# Tuning a minibinder against homoserine kinase

The target is homoserine kinase from Marivirga, possibly a single domain of it: MNKIKVFAPATIANVGPGYDILGLALEGVGEHLEMELLDSDEIIIHPIPDYPDLPLTPNENIAGIVAKAMLNHLGRKQGLSIKIQKAVKPGSGLGSSGCTAAATAFALNELLDTAFTPLELVEFAMLGEKATSGKAHADNVAASLMGGFCIIKSYHPLEILNIPFPKDLQIVVAHPQIEVKTADSKKILKKEMILPDVITQMGNIAALISGLTTSNFDWIRSGMNDLIAEPIRSYLIPGFRQAKSLAMENGALGCSISGSGPSIFAFCEDANQAIEIGDKWSQYYTGLEVDSVIYSSKINPKGTHKIESS

The starting minibinder is: MSEYGYRAVSVPIDRGNLKGHLVIVKAEDEPNRVFIILRYRDESGRLKTDVIELNLTDEEVERLFDAVERLR

This is the structural model for those sequences.
């Protein structure tokens, strides 16, 4: 095998109360990456359709950074041709950089027939996240690589729990087309919480995880409240409070911000409800003269995977 | 004003192309955090958000309000 094509799913991080510790993979939304071994020692990253401003030099591109880290670890020099097709806009809050990092780590591991574990692949992918965002977040890359619903239990050492979830749980996402800088989203968070709020947040996480693992939608609903990020990050997203009210009034189990935003998401019990919420969100943002993209999805159990080989 | 345990108030900004919020977050043992969150379209028509942070002590907030009262 000297050529592989992979799909890496887009992701929702934080997932309500789970700031920095929860991530899930989306079905049918993500990134395609094609990787081919070259006879040279060069890593060539081809122009990325629709995103001409993304860097193509290996030391600046996420795929280049991850691939170099893996090759350096193996003590190898290997030329690579890398083609990236993004369906998720950078800066959307849907893990666009995490998709690229996960896809690269997976594809190279398959092409070289190396025995890196899923956890080791996540560690390599995190280097791509650190280089581009300044922090080695695991939530998006773990969910993209492994699929399903992930808990980042700890970073040092890295420990990731992949938990059961209701396979019929519906997810609807709205991506209002506004630029929100990750640095601004980090800057506005408060740095301390009073103990009663910490206890409430822990209870919300416990209820959410318990609901997910037992397919108890009432417990998912009870746990979908965030005291850390949503109260202040909501100001960065046009119409967030009304958009959330629309989702909840139409029966959503919960609604929150995806990652650092600007995308928002809602959990729903059934697909017709998710479609209705998506339609109401689209109509709402049109009324605000804000373009938006709507996704209807579910939790993707599969993660990053091979599509074809030559 | 406060939601989910945040002690914050906001004033909406709506000046045609320029929209957003002035947000004041109460802090313990630190200056209050003041965010000016602005939403606008750039020259290419892309919708952007900018965040300007200004930290104000309680005394500075009081002096600002006193100054504004004198202008009214």
């Amino acid at each position: 095998m000297n050529k592989i094509k992979v799909f890496a799913p887009a992701t929702i991080a934080n997932v309500g109360p789970g700031y920095d510790i929860l991530g899930l993979a989306l079905e049918g939304v993500g990134e395609h990456l094609e990787m081919e071994l070259l006879d040279s020692d060069e890593i060539i990253i081809h122009p990325i359709p629709d995103y001409p401003d993304l860097p193509l030099t290996p030391n600046e591109n996420i795929a280049g950074i991850v691939a170099k880290a893996m090759l350096n670890h193996l003590g190898r020099k290997q030329g690579l041709s890398i083609k990236i097709q993004k369906a998720v806009k950078p800066g959307s809050g849907l893990g666009s950089s995490g998709c690229t990092a996960a896809a690269t780590a997976f594809a190279l591991n398959e092409l070289l027939d190396t025995a890196f574990t899923p956890l080791e692949l996540v560690e390599f992918a995190m280097l791509g996240e650190k280089a581009t965002s300044g922090k080695a977040h695991a939530d998006n890359v773990a969910a993209s690589l492994m699929g399903g619903f992930c808990i980042i239990k700890s970073y040092h050492p890295l420990e990731i729990l992949n938990i059961p979830f209701p396979k019929d749980l519906q997810i609807v996402v709205a991506h209002p087309q506004i630029e929100v800088k990750t640095a601004d989203s980090k800057k506005i968070l408060k740095k301390e919480m009073i103990l009663p709020d910490v206890i409430t947040q822990m209870g919300n996480i416990a209820a959410l995880i318990s609901g997910l693992t037992t397919s108890n939608f009432d417990w998912i609903r009870s746990g979908m409240n965030d005291l850390i990020a949503e109260p202040i990050r909501s100001y960065l997203i046009p119409g967030f409070r009304q958009a959330k009210s629309l989702a909840m009034e139409n029966g959503a189990l919960g609604c929150s911000i995806s990652g650092s935003g600007p995308s928002i998401f809602a959990f729903c019990e059934d697909a017709n409800q998710a479609i209705e919420i998506g339609d109401k969100w689209s109509q709402y943002y049109t009324g605000l003269e804000v373009d938006s993209v709507i996704y209807s999805s579910k939790i993707n159990p599969k993660g990053t995977h091979k599509i074809e080989s030559s | 004003m406060s939601e989910y345990g945040y002690r914050a108030v906001s004033v909406p900004i709506d000046r045609g192309n320029l929209k957003g919020h002035l947000v004041i977050v109460k802090a313990e043992d630190e200056p209050n955090r003041v965010f000016i969150i602005l939403r606008y379209r750039d020259e290419s028509g892309r919708l952007k958000t900018d965040v300007i942070e200004l930290n104000l002590t309680d005394e500075e907030v009081e002096r600002l309000f006193d100054a504004v009262e004198r202008l009214r």

Nothing here has been measured in a lab: all structures and effects on binding are a model's predictions.

## 1. E3D and E53D

In the starting binder, loop residue Glu3 forms a salt bridge with target Arg241, and Glu53 on strand 4 rests against target Lys187. Is the predicted effect of E3D and E53D on affinity enhancing, neutral or detrimental?

Neutral, so the starting design remains the current lead. Asp3 keeps the salt bridge, while Asp53 only grazes Lys187. Both replacements preserve the charge, which may explain why shortening is tolerated.

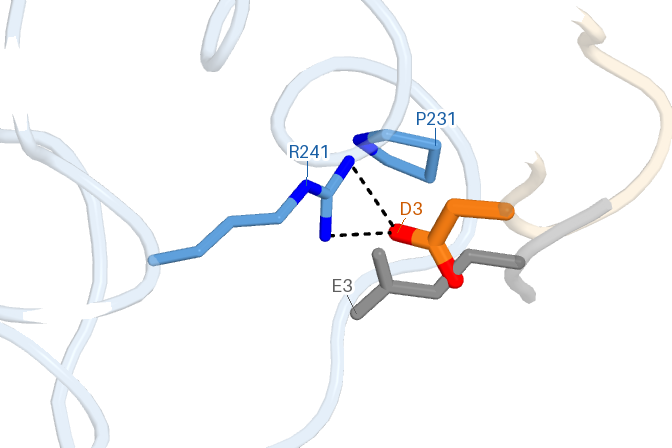
E3D beside target Pro231 and Arg241, with the old side chain in gray, the new one in orange and target residues in blue. Throughout, dashed lines are the polar contacts of just the one model drawn; the text counts only contacts that most of the models share.

## 2. S10W, R33V and I37Y

Ser10 on strand 1 touches target Tyr235. On strand 3, Arg33 hydrogen-bonds to the target backbone at Lys187 and Leu189, and Ile37 meets target Tyr235 and Leu236. How do S10W, R33V and I37Y affect the modelled bound state?

It is strongly destabilised, and the variant is dropped. The model cannot place this binder reliably, so crowding near Tyr235 and lost hydrogen bonds are only possible causes.

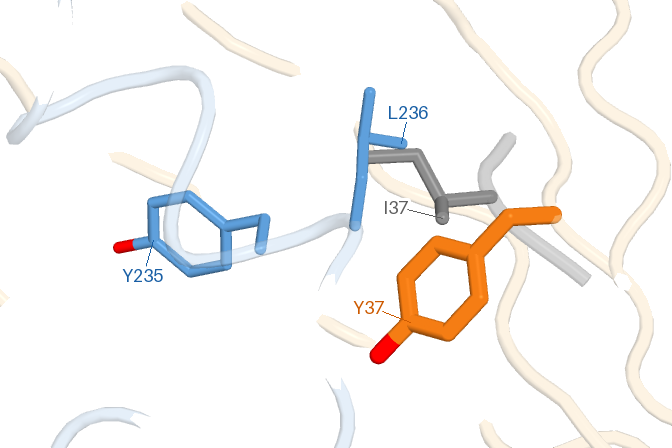
I37Y with target Tyr235 and Leu236.

## 3. Y6D and V23Y

Tyr6 on strand 1 lies against target Lys190, Pro231 and Ile232 and hydrogen-bonds to the backbone of Ile228. Val23 on strand 2 touches target Tyr235. Is predicted binding worse or better with Y6D and V23Y?

Far worse, and neither is kept. No trustworthy complex emerges. A short, charged aspartate probably suits this largely nonpolar patch poorly, though the added bulk at position 23 could also hurt.

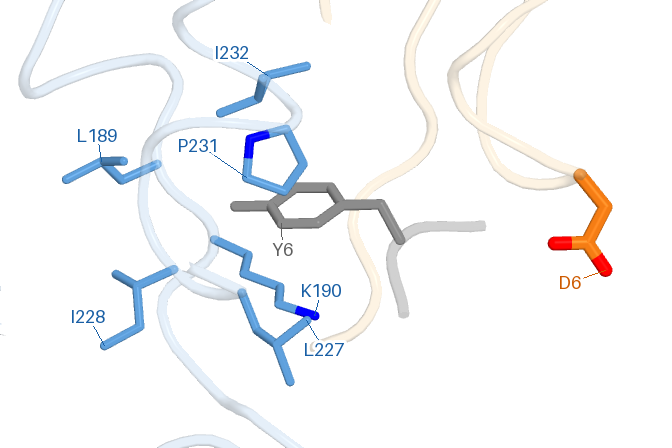
Y6D laid onto the earlier design's pose, near target Lys190, Ile228, Pro231 and Ile232.

## 4. E3W and L47G

Binder Glu3 pairs with target Arg241. Leu47 on strand 4 contacts target Ile178 and Val290 and shares a backbone hydrogen bond with Glu179. True or false: E3W with L47G strengthens predicted binding?

False; it gets much weaker, and the current lead stands. The binding arrangement becomes uncertain. Glycine removes a hydrophobic side chain and may loosen the strand, while tryptophan cannot form the salt bridge.

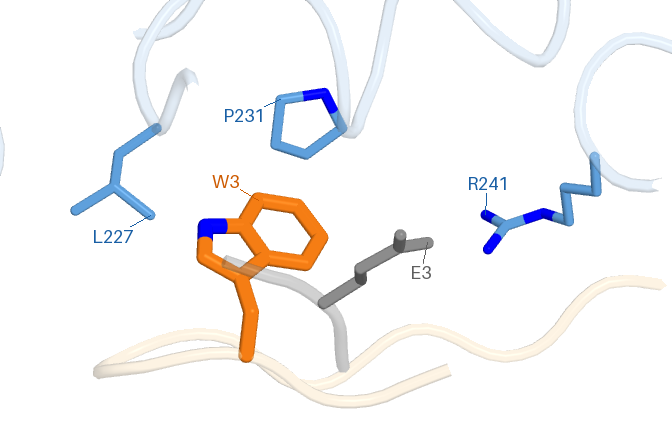
E3W near target Leu227, Pro231 and Arg241.

## 5. H21F, R39K and K48R

His21 on strand 2 touches target Tyr235, Arg39 on strand 3 meets target Ile178 and Pro238, and Lys48 on strand 4 forms a salt bridge with target Glu179. Should H21F, R39K and K48R be classed as enhancing, neutral or detrimental?

Severely detrimental to predicted affinity, so all are discarded. The replacements look mild, but there is no dependable complex whose contacts could explain the loss.

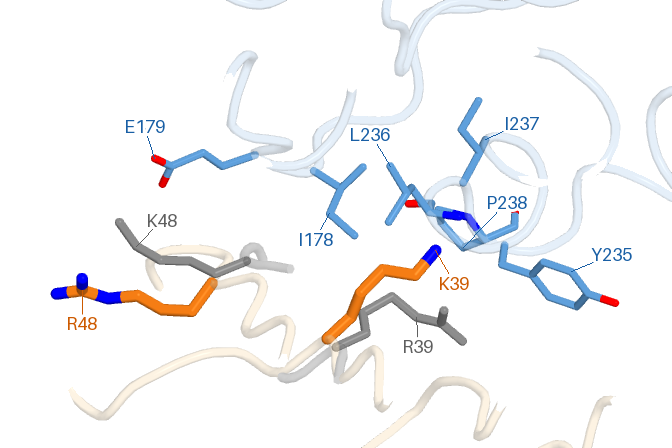
R39K and K48R laid onto the earlier design's pose, near target Ile178, Glu179 and Pro238.

## 6. R41M, K48R and E53Y

Arg41 on strand 3 hydrogen-bonds to the backbone of target Glu289, while binder Lys48 and Glu53 contact target Glu179 and Lys187, respectively. What do R41M, K48R and E53Y do to the computed bound state?

They destabilise it and are set aside. The binder's placement is again doubtful. Methionine cannot donate arginine's hydrogen bond, which may matter. K48R also appears in the previous variant, but is never tested alone.

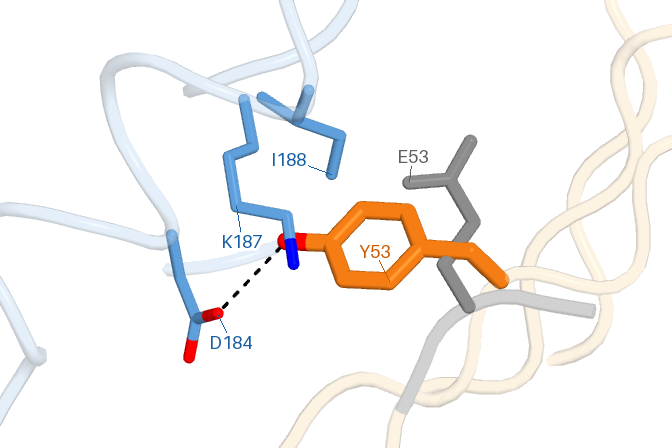
E53Y beside target Asp184, Lys187 and Ile188.

## 7. L47F and T49I

On strand 4, Leu47 and Thr49 both make backbone hydrogen bonds with target Glu179, and the leucine touches target Ile178 and Val290. Is binding expected to be worse or better with L47F and T49I?

Neither; it is about the same, and the current lead stays. Phe47 adds target Pro238 and Ile49 reaches target Leu236, but both backbone bonds disappear. Extra packing may be offset by poorer strand pairing.

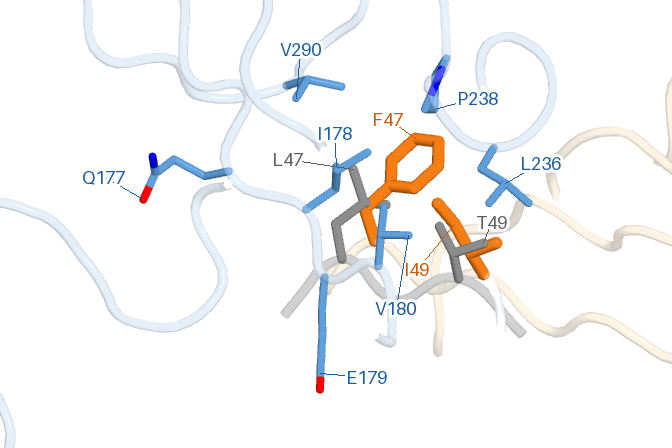
L47F and T49I among target Ile178, Glu179, Leu236, Pro238 and Val290.

## 8. L47M, K48W and V51Q

Along strand 4, Leu47 touches target Ile178 and Val290, Lys48 pairs with target Glu179, and Val51 meets target Asp184 while its backbone bonds to Lys187. True or false: L47M, K48W and V51Q tighten binding?

False; predicted binding is essentially unchanged, and the variant is not adopted. Met47 trades Val290 for target Pro238, Trp48 lies against target Glu179 and Lys181 without a salt bridge, and Gln51 shifts to target Ile188 and Leu236. Gains and losses plausibly cancel.

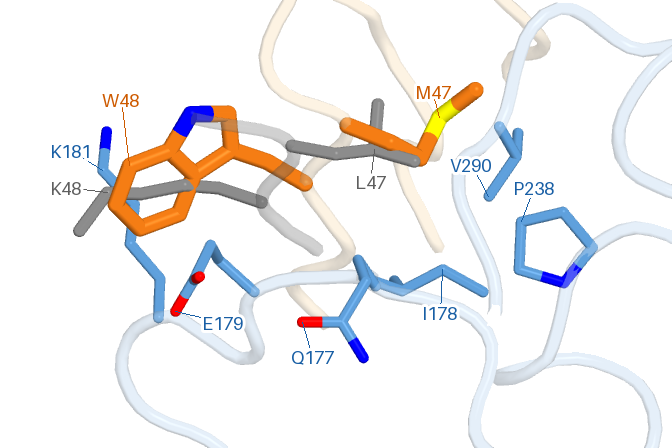
L47M and K48W with target Ile178, Glu179, Lys181 and Pro238.

## 9. N17G and T49V

Binder Asn17 sits in a loop with no lasting target contact, and Thr49 makes its backbone bond with target Glu179. Are N17G and T49V enhancing, neutral or detrimental for modelled affinity?

Enhancing, and this variant becomes the current lead. Val49 keeps the bond and nestles against target Val180, Leu236 and Pro238. Exchanging threonine's hydroxyl for a methyl probably suits this nonpolar pocket without isoleucine's bulk, although Gly17 may contribute.

Binder Ala8 and Val25 also take over from Ser10 and His21 against target Tyr235. That shift occurs in the neutral variants too, so it is unlikely to explain the gain.

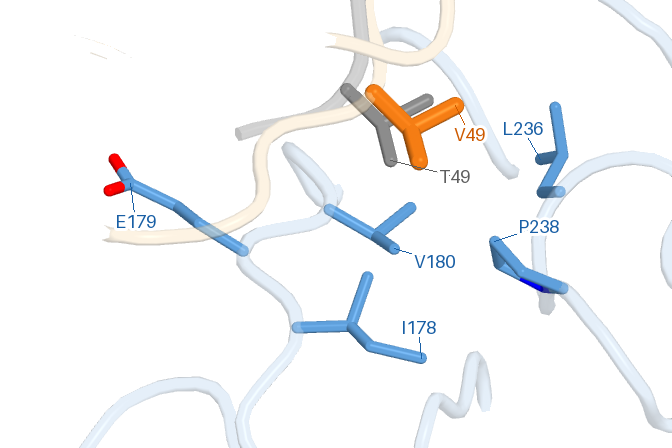
T49V with target Glu179, Val180, Leu236 and Pro238.

## 10. A8S, R39Q and L47M

In the current lead, Ala8 on strand 1 touches target Tyr235, and Arg39 bonds to that tyrosine's backbone and meets target Pro238. Binder Leu47 contacts target Ile178 and Pro238. How would you characterise the impact of A8S, R39Q and L47M?

The predicted bound state is stabilised, and all three join the current lead. Ser8 adds a hydrogen bond to Tyr235, Gln39 preserves arginine's contacts, and flexible Met47 also reaches target Val290. Either addition could help, but their effects cannot be separated.

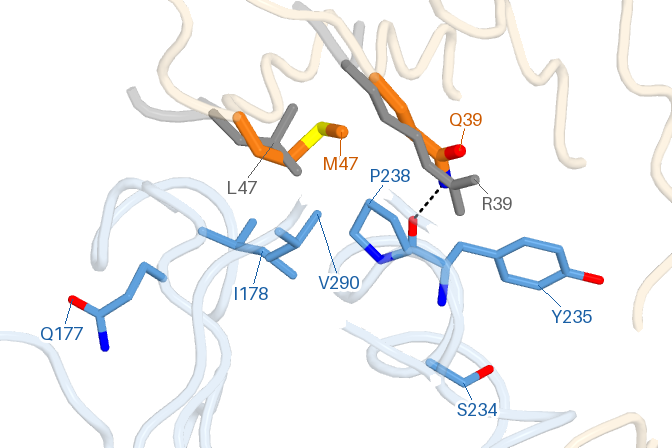
L47M and R39Q near target Ile178, Tyr235, Pro238 and Val290.

## 11. I37W and K48Y

Binder Ile37 rests on target Tyr235 and Leu236, and Lys48 holds its salt bridge to target Glu179. Is computed binding worse or better with I37W and K48Y?

Much worse, so both are rejected. Trp37 additionally touches target Ile188 and Ile232, but binder Val23 loses Tyr235 and Val51 loses its bond to target Lys187. Tyr48 contacts target Glu179 and Lys181 with no salt bridge. The large tryptophan may wedge neighbouring contacts apart.

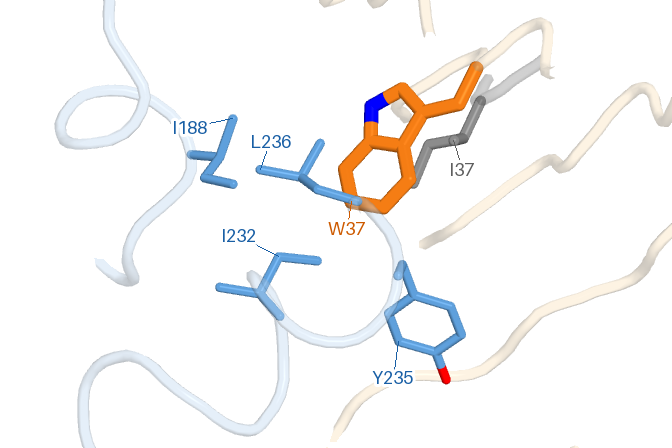
I37W among target Ile188, Ile232, Tyr235 and Leu236.

## 12. Y4D and R46K

Tyr4, in a binder loop, leans on target Leu227, and Arg46 on strand 4 forms a salt bridge with target Glu179. True or false: Y4D and R46K strengthen predicted binding?

False; it hardly changes, and the current lead is retained. Asp4 touches target Pro231 and pairs with Arg241, while Lys46 scarcely reaches Glu179. One salt bridge seems to substitute for another.

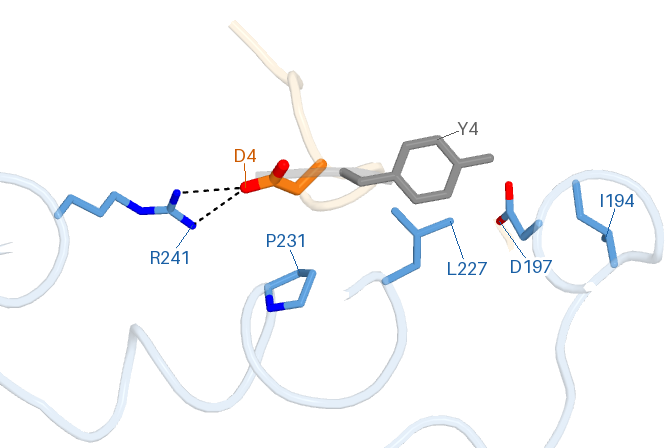
Y4D near target Leu227, Pro231 and Arg241.

## 13. I37E and V51D

Binder Ile37 contacts target Tyr235 and Leu236, and Val51 sits against target Asp184 and Lys187. Is the expected effect of I37E and V51D on affinity enhancing, neutral or detrimental?

Strongly detrimental, and neither goes forward. The model finds no convincing fit. Burying a charge beside Leu236, or bringing an acid up to Asp184, could be responsible.

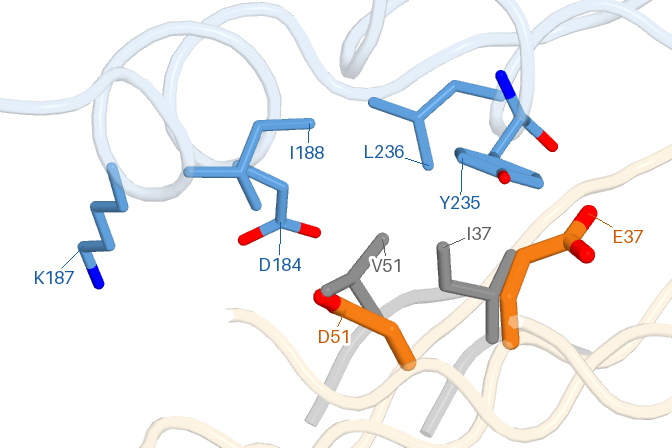
V51D and I37E with target Asp184, Lys187, Tyr235 and Leu236.

## 14. S2R, S8P and I37V

Binder Ser2, in a loop, has no steady partner. Ser8 hydrogen-bonds to target Tyr235, and Ile37 touches both that ring and target Leu236. How does the modelled bound state respond to S2R, S8P and I37V?

It is destabilised, so the current lead holds. Arg2 finds no partner, Pro8 loses the hydrogen bond, and the shorter Val37 keeps only Leu236. A looser grip on Tyr235 is a likely cause, and proline may also distort strand 1.

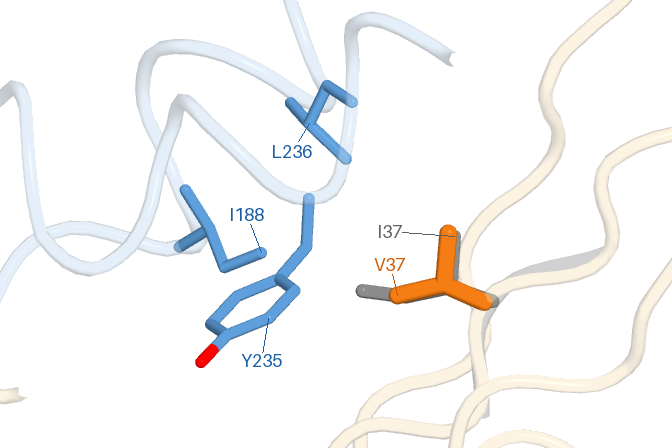
I37V beside target Ile188, Tyr235 and Leu236.

## 15. E3W, I24A and K26Y

Binder Glu3 now only brushes target Pro231 and Arg241, while Ile24 and Lys26 on strand 2 make no consistent target contact. Is predicted binding worse or better with E3W, I24A and K26Y?

Far better, and this becomes the current lead. None of the new residues steadily touches the target, so their contacts do not explain the gain. Binder Ala27 now meets target Lys190, and Phe35 meets target Lys187, hinting that the sheet settles differently. The result also casts suspicion on L47G in variant 4, though the surrounding sequence differs.

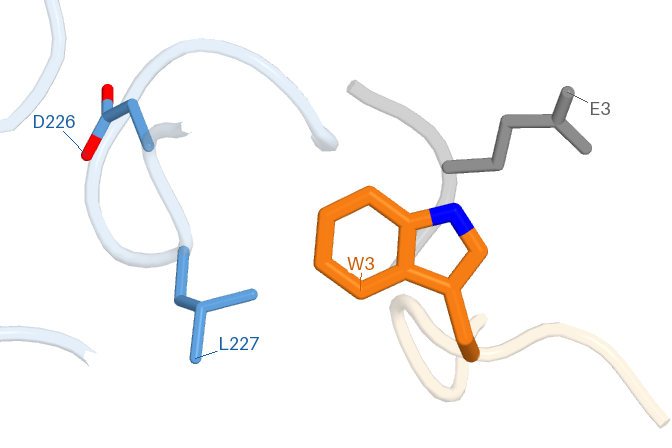
E3W near target Asp226 and Leu227, with the old binder laid onto the new pose.

## What this target wants

The best design overall, predicted to bind far better than the start, carries E3W, A8S, N17G, I24A, K26Y, R39Q, L47M and T49V: MSWYGYRSVSVPIDRGGLKGHLVAVYAEDEPNRVFIILQYRDESGRMKVDVIELNLTDEEVERLFDAVERLR

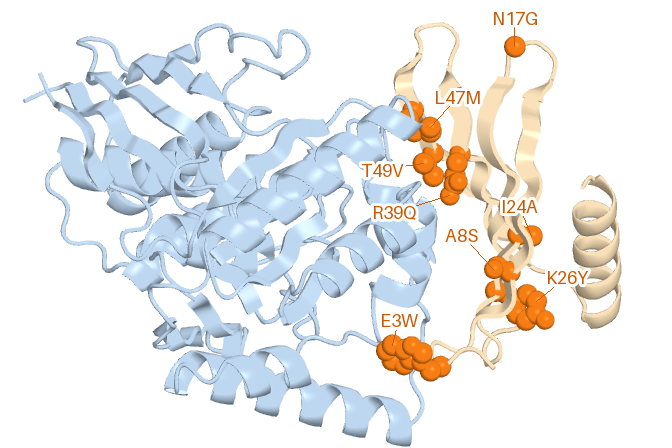
The final complex, with the target in pale blue, the binder in pale orange and side chains that differ from the start as orange spheres.

The predictions favor a binder whose strand 4 pairs with the backbone of target Glu179. Flexible, nonpolar Met47 and compact Val49 preserve that pairing while covering target Ile178, Val180, Leu236, Pro238 and Val290.

Around target Ile232 and Tyr235, they favor an aromatic at binder position 6, a small hydrogen-bonding residue at 8, valines at 23 and 25, and a medium-sized hydrophobic residue at 37. Every variant that replaces Ile37 fares worse, though always alongside other replacements.

Polar side chains complete the modelled interface. Binder Arg33, Gln39 and Arg41 hydrogen-bond to the target backbone, while Asp29, Arg46 and Asp50 pair with target Lys190, Glu179 and Lys181, respectively.

With the caution that replacements come in groups, the predictions argue against acids at binder positions 6, 37 and 51, large rings at 37, and strand-weakening choices such as proline at 8 or glycine at 47.